Q: How does a small helical binder grip a surface where nonpolar side chains lie among charges and exposed backbone? The target is a bacterial DUF2203 domain-containing protein.

Target: MPIEHPAPRIFTLDEALSVFPRVTALTDHAVSAAAVVEAQLVAVKESAERRKELEAEYADVVRGWAQDVMRLGCEVKGLWLVDFDNGEGYYCWRYPEERLEYFHDYASGFTGRTKIA

Starting binder: MAVTEAELEAALEHFTEEEKKEYEENKEEFKELISAVAKSPALRAWFDIFAEGPVGLRDFKEELEYLAAQQ

Predicted starting complex, target first:
Amino acid sequence: MPIEHPAPRIFTLDEALSVFPRVTALTDHAVSAAAVVEAQLVAVKESAERRKELEAEYADVVRGWAQDVMRLGCEVKGLWLVDFDNGEGYYCWRYPEERLEYFHDYASGFTGRTKIA
Amino acid sequence: MAVTEAELEAALEHFTEEEKKEYEENKEEFKELISAVAKSPALRAWFDIFAEGPVGLRDFKEELEYLAAQQ
């Protein structure tokens, strides 16, 4: 079940802000679905087969989220971390942050990001 | 399902020489991080994405650190 890897898009800030509500909606849905599966994994006691099914279900949720976000032209860098390439670095967002307001250059990662405004 | 050292090394075969060097210089730290979160469904799911190539080694390491901190 390989993930599709569409070409990343280059965003202006306005373009990233325009797409951002779709990214948050996709991520909210995926986080909720993953939380349900996690609760079921915590509860399972009796069946290695059932545990494997739930682990596969969790992986499918994550994969679907990553694919949907990448189809919008974004890059995924962690759970639930989304980068918008602007040609000089990334506008950077991680669930549950309410706004798209951080940036880091290509040489730094999430931990090196700074507030845009 | 736990991520093995062999799986990780196979995923790295198509990465740059610089990334492979970074892995070798930090190999024990990668092993420790993966072991610390070995039962997490998030690790397995994230590794599968990383292995397909959209995620660099540095970003993968940062996510491992994040997952370990959630323990």

A: It has to bury the nonpolar parts while finding partners for the polar ones. All structures and binding effects here come from prediction, with none measured at the bench.

Q: Each candidate faces the incumbent, the best design so far. What does A45L do, where binder A45 rests against target Y58, A59 and V62?

A: Predicted binding is reduced. Leucine keeps only V62, and binder A42 leaves target Y58, suggesting that the extra bulk pushes the helices apart.

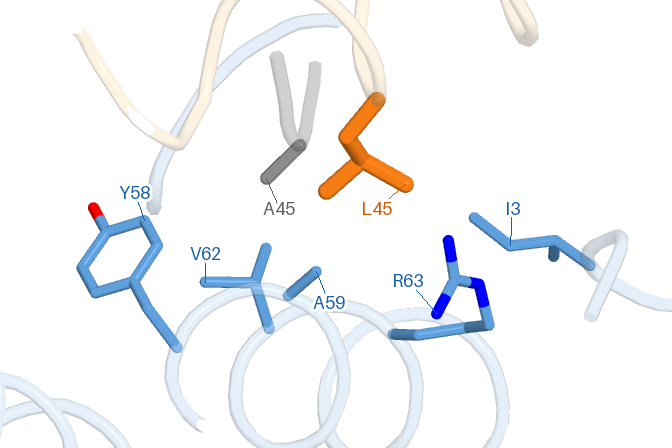
A45L near target Y58, A59 and V62, with the old side chain gray, the new one orange and target residues blue. The close-ups each come from a single predicted structure, whose polar contacts are dashed; only those that persist from model to model count as bonds in the text.

Q: Binder M1 makes a backbone hydrogen bond to target E55. What about M1S?

A: It is predicted to improve binding and is carried forward. Serine only grazes E55, so the contacts leave the gain unexplained.

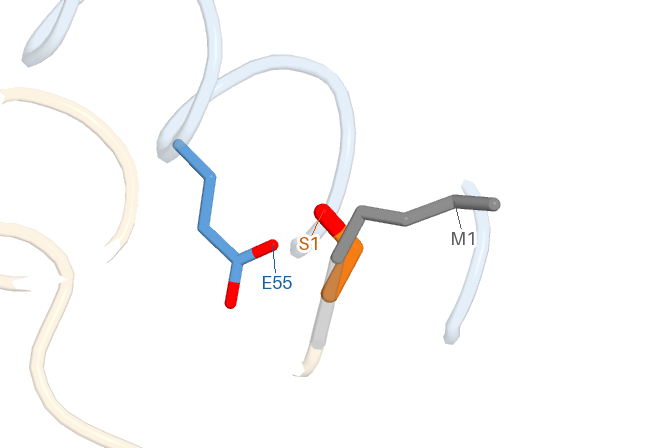
M1S beside target E55.

Q: And P41V with D48E? Binder P41 lies against target L41 and Y58, while D48 just reaches target A59 and R63.

A: Predicted binding is essentially unchanged, so the incumbent stays. Valine adds target E55 to its contacts, apparently to little effect, and E48 remains marginal.

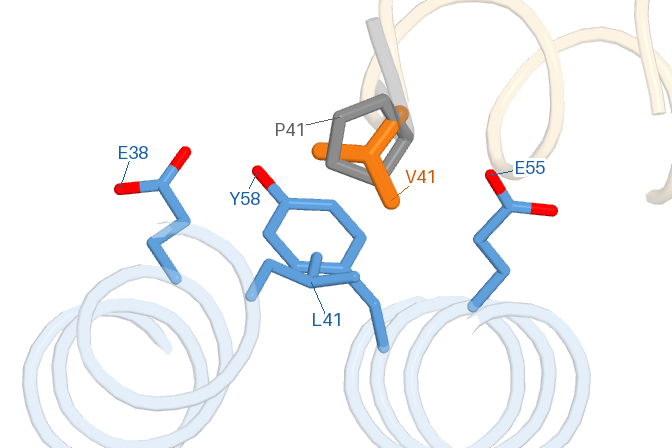
P41V among target E38, L41, E55 and Y58.

Q: Binder E52 bonds to the backbone of target I3 and pairs with R63. Binder E63 touches target G78, bonds to the L79 backbone and pairs with R94. How does E52Q with E63D fare?

A: This candidate is predicted to bind far more weakly. D63 keeps its salt bridge but loses the backbone bond, and Q52 loses both kinds of link. Shorter reach and lost charge could each contribute.

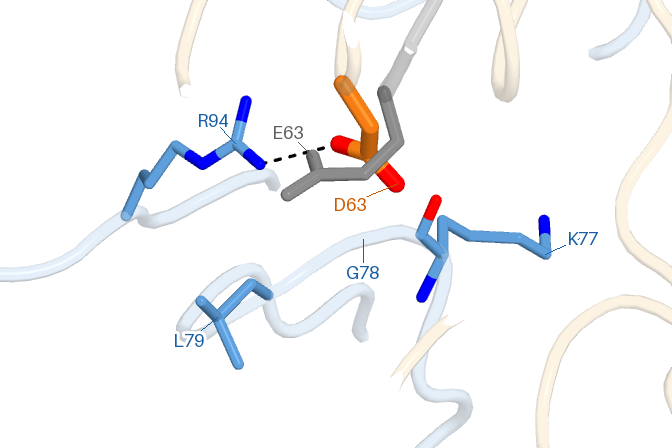
E63D near target G78, L79 and R94.

Q: Suppose that same E63 changes through E63Q, alongside D48E at the marginal position?

A: Predicted binding is improved, and both substitutions join the incumbent. Q63 gives up the salt bridge but keeps its bond to target L79 and nestles against it. New hydrogen bonds join the E48 backbone to that of target M1, and binder W46 to the target K77 backbone. Reach may matter more than charge at binder position 63, though the credit is shared.

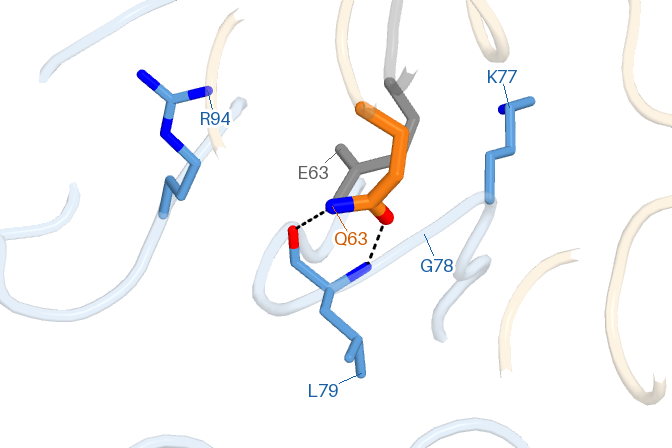
E63Q near target G78, L79 and R94.

Q: With binder E48 now bonded to target M1, what follows from E48S?

A: It is computed to be unfavorable. Serine loses that bond and only brushes target A59 and R63. Since the bond uses backbone atoms, the side chain's role is probably indirect.

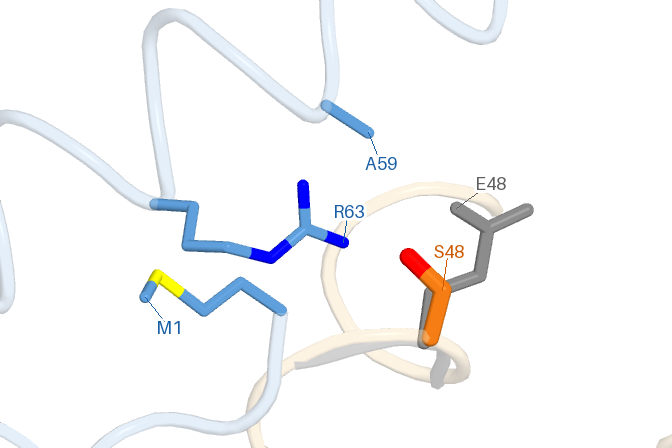
E48S with target M1, A59 and R63.

Q: What about P41L with F50Y? Binder P41 meets target E38, L41 and Y58, and F50 lies among target V62, A66, V76, K77 and G78.

A: The pair is predicted to destabilize the complex greatly. Leucine keeps proline's partners and adds target E55, but tyrosine retains only V76. Its hydroxyl may fit poorly in this largely nonpolar spot, although that substitution is not isolated.

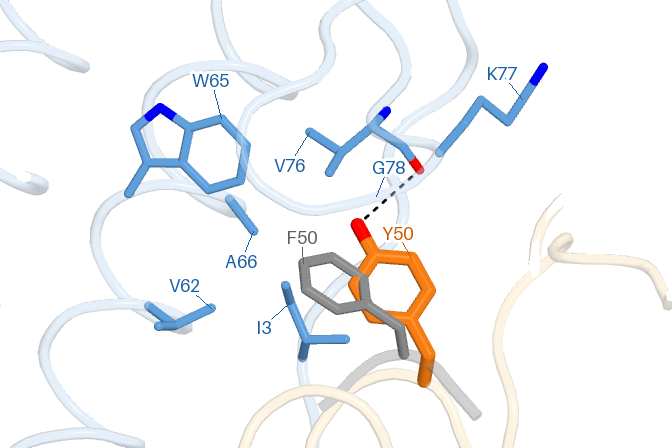
F50Y among target V62, A66, V76, K77 and G78.

Q: And P41R at that same proline, with E52N, where binder E52 now only skims target P2?

A: Predicted binding is sharply reduced. Arginine holds target L41 and Y58 but loses E38, and N52 has no lasting partner. Losing either proline's rigidity or glutamate's charge might be responsible.

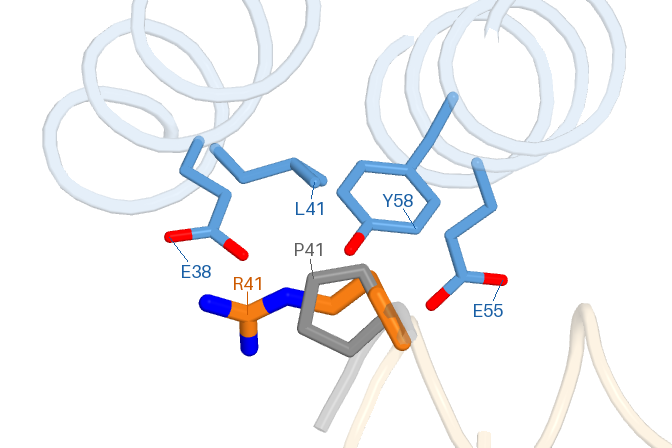
P41R near target E38, L41, E55 and Y58.

Q: What does F50L do alone, in the ring's site between target V62, A66 and the V76 strand?

A: It is predicted to impair binding. Leucine gains target L79 but loses A66 and K77, and binder W46 loses its backbone bond. Phenylalanine seems to fill this space better.

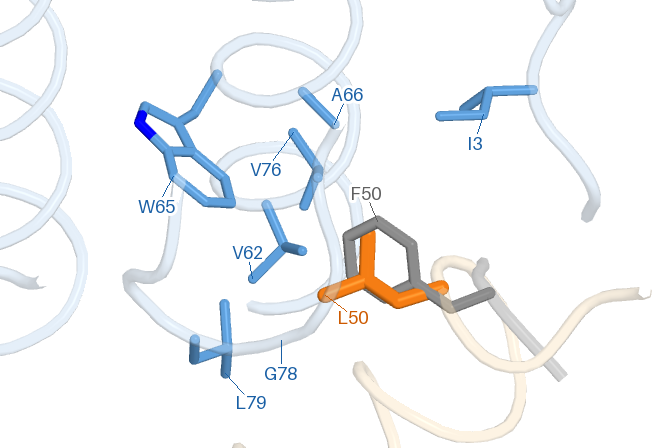
F50L among target V62, A66, V76, G78 and L79.

Q: Binder A45 still faces target Y58, A59 and V62. How about A45G?

A: That candidate is predicted to bind much more weakly. Glycine hardly reaches A59 and V62, and may also loosen the helix. Taken with A45L, this suggests a space sized for a methyl group.

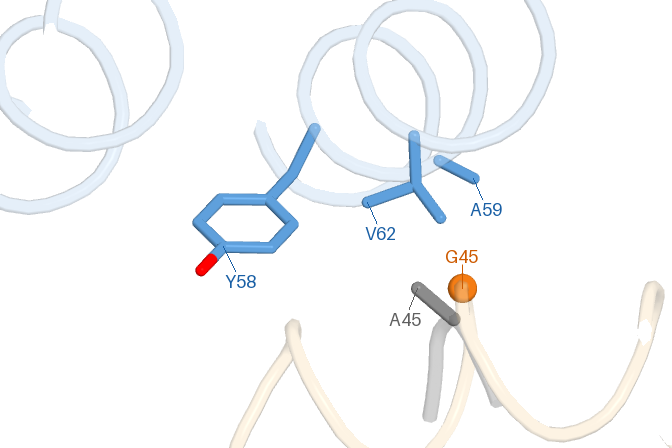
A45G opposite target Y58, A59 and V62.

Q: Binder E62 pairs with target R94 and touches F110, while E52 skims target P2. What happens with E52Q plus E62K?

A: Together they are computed to be strongly unfavorable. K62 contacts target F110 and T111 but loses the salt bridge, as expected of a reversed charge. Q52 finds no stable contact, and either substitution could be costly.

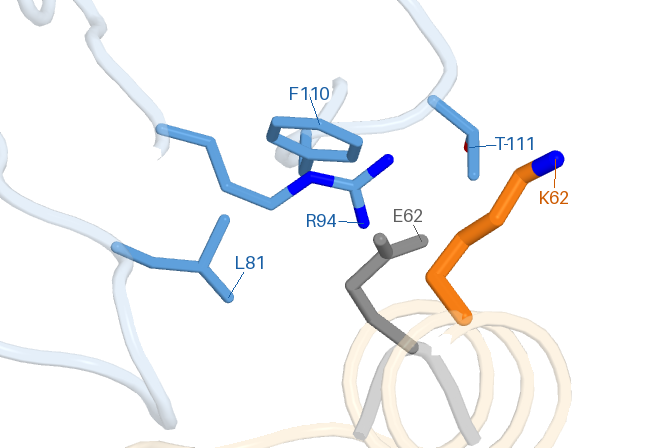
E62K near target L81, R94, F110 and T111.

Q: And E52Q alone, given that faint contact with target P2?

A: Predicted binding is again greatly reduced, so a large loss does not require E62K. Q52 lacks a steady partner, and binder S1 and W46 lose hydrogen bonds. The faint contact explains little, but longer-range attraction to target R63 may matter.

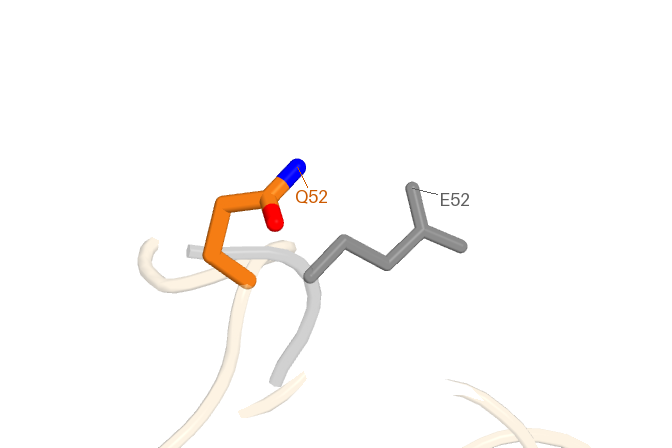
E52Q with the old binder laid onto the new pose, and no target residue close enough to draw.

Q: What of P54M with Y66R? Binder P54 touches target H5. Binder Y66 lies against target L79, W80 and R94 and bonds to the Y95 backbone.

A: This candidate is predicted to bind more tightly and becomes the incumbent. The pose shifts: M54 spans target H5, Q67 and M70, while R66 bonds to the target K77 backbone. Methionine's reach plausibly buries more surface, but neither substitution is assessed alone.

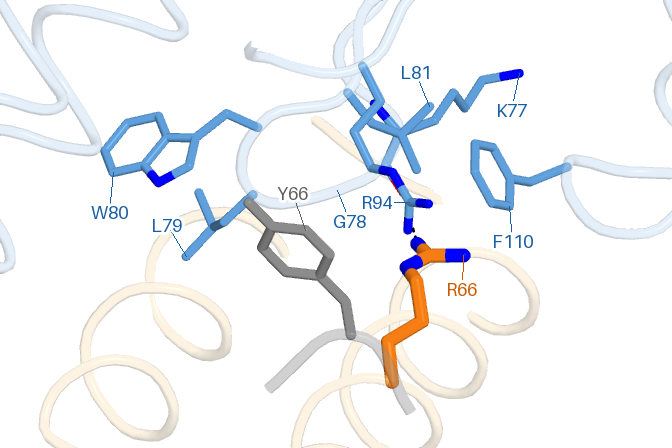
Y66R near target K77, L79, W80 and R94.

Q: Binder R58 and R66 bond to the backbones of target A107 and K77, respectively. What does R58Q with R66M do?

A: It is predicted to impair binding severely. The pose shifts, Q58 has no persistent contact, and M66 settles against target L81 and F110. That nonpolar contact apparently cannot replace the arginines' hydrogen bonds.

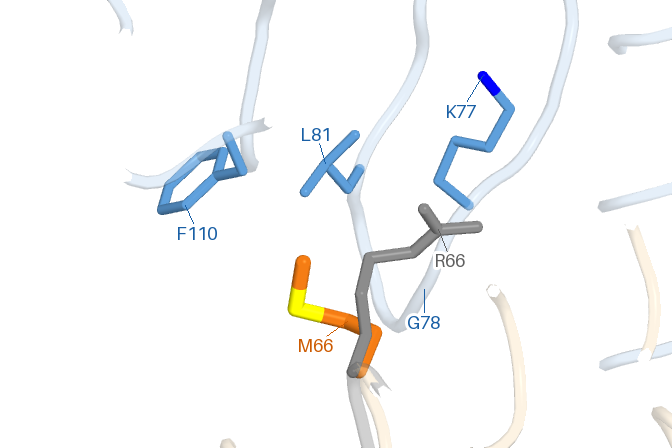
R66M near target K77, G78, L81 and F110, with the old binder laid onto the new pose.

Q: And A45K with Q63L? Binder A45 sits against target Y58, A59 and V62, and Q63 bonds to the target L79 backbone.

A: Predicted binding is greatly reduced, and the binder adopts a different pose. K45 meets target A56 and A59 and pairs with D60, while L63 loses steady contact. Lysine is probably too large for the original site, and leucine's side chain cannot hydrogen bond.

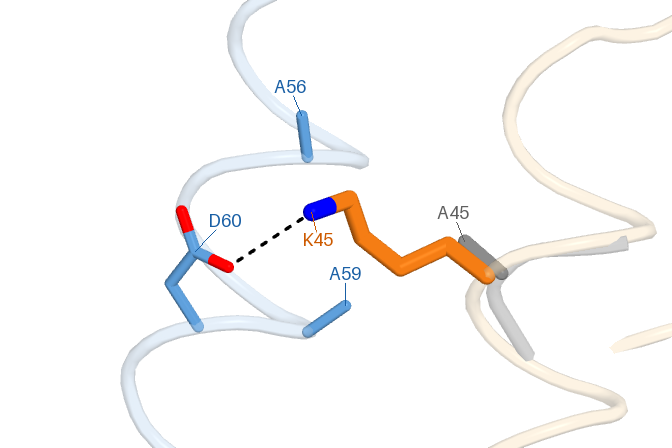
A45K near target A56, A59 and D60, with the old binder laid onto the new pose.

Q: Binder I49 leans on target V62 and R63, and G53 grazes target H5. How does I49V with G53A fare?

A: The pair is predicted to destabilize the complex markedly. Valine keeps the same partners, A53 has none, and binder E48 loses its salt bridge to target R63. Valine may fill the space less well, or the loop may need glycine's flexibility.

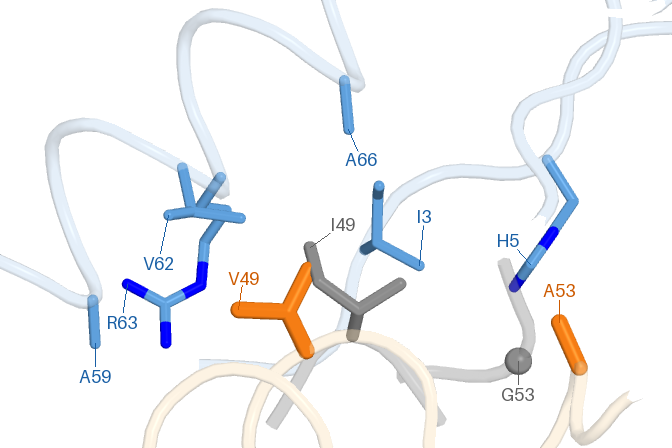
I49V and G53A near target H5, V62 and R63.

Q: Which design comes out best overall?

A: The one carrying M1S, D48E, P54M, E63Q and Y66R, which is predicted to bind far more tightly than the start.

Final binder: SAVTEAELEAALEHFTEEEKKEYEENKEEFKELISAVAKSPALRAWFEIFAEGMVGLRDFKEQLERLAAQQ

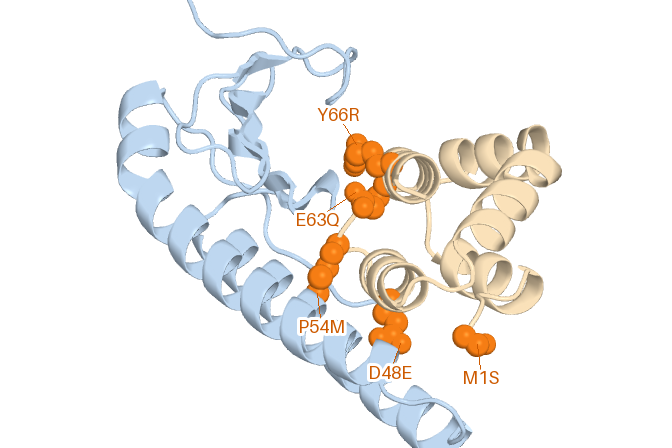
The final complex, with the target pale blue, the binder pale orange and side chains that differ from the start as orange spheres.

Q: What does this target want from a binder?

A: The predictions favor a closely fitted nonpolar core: binder P41 and a small A45 against target Y58, I49 against V62, and aromatic W46 and F50 by the target's V76 strand. Around it, they favor glutamates at binder positions 48 and 52 near target R63, and a long nonpolar M54 toward target M70. Binder R58, Q63 and R66 supply hydrogen bonds to the target backbone, though support for these and for M54 comes from paired substitutions.

The predictions argue against enlarging or removing the methyl group at binder position 45, replacing F50, neutralizing E52, or giving up the side chains that reach the target backbone.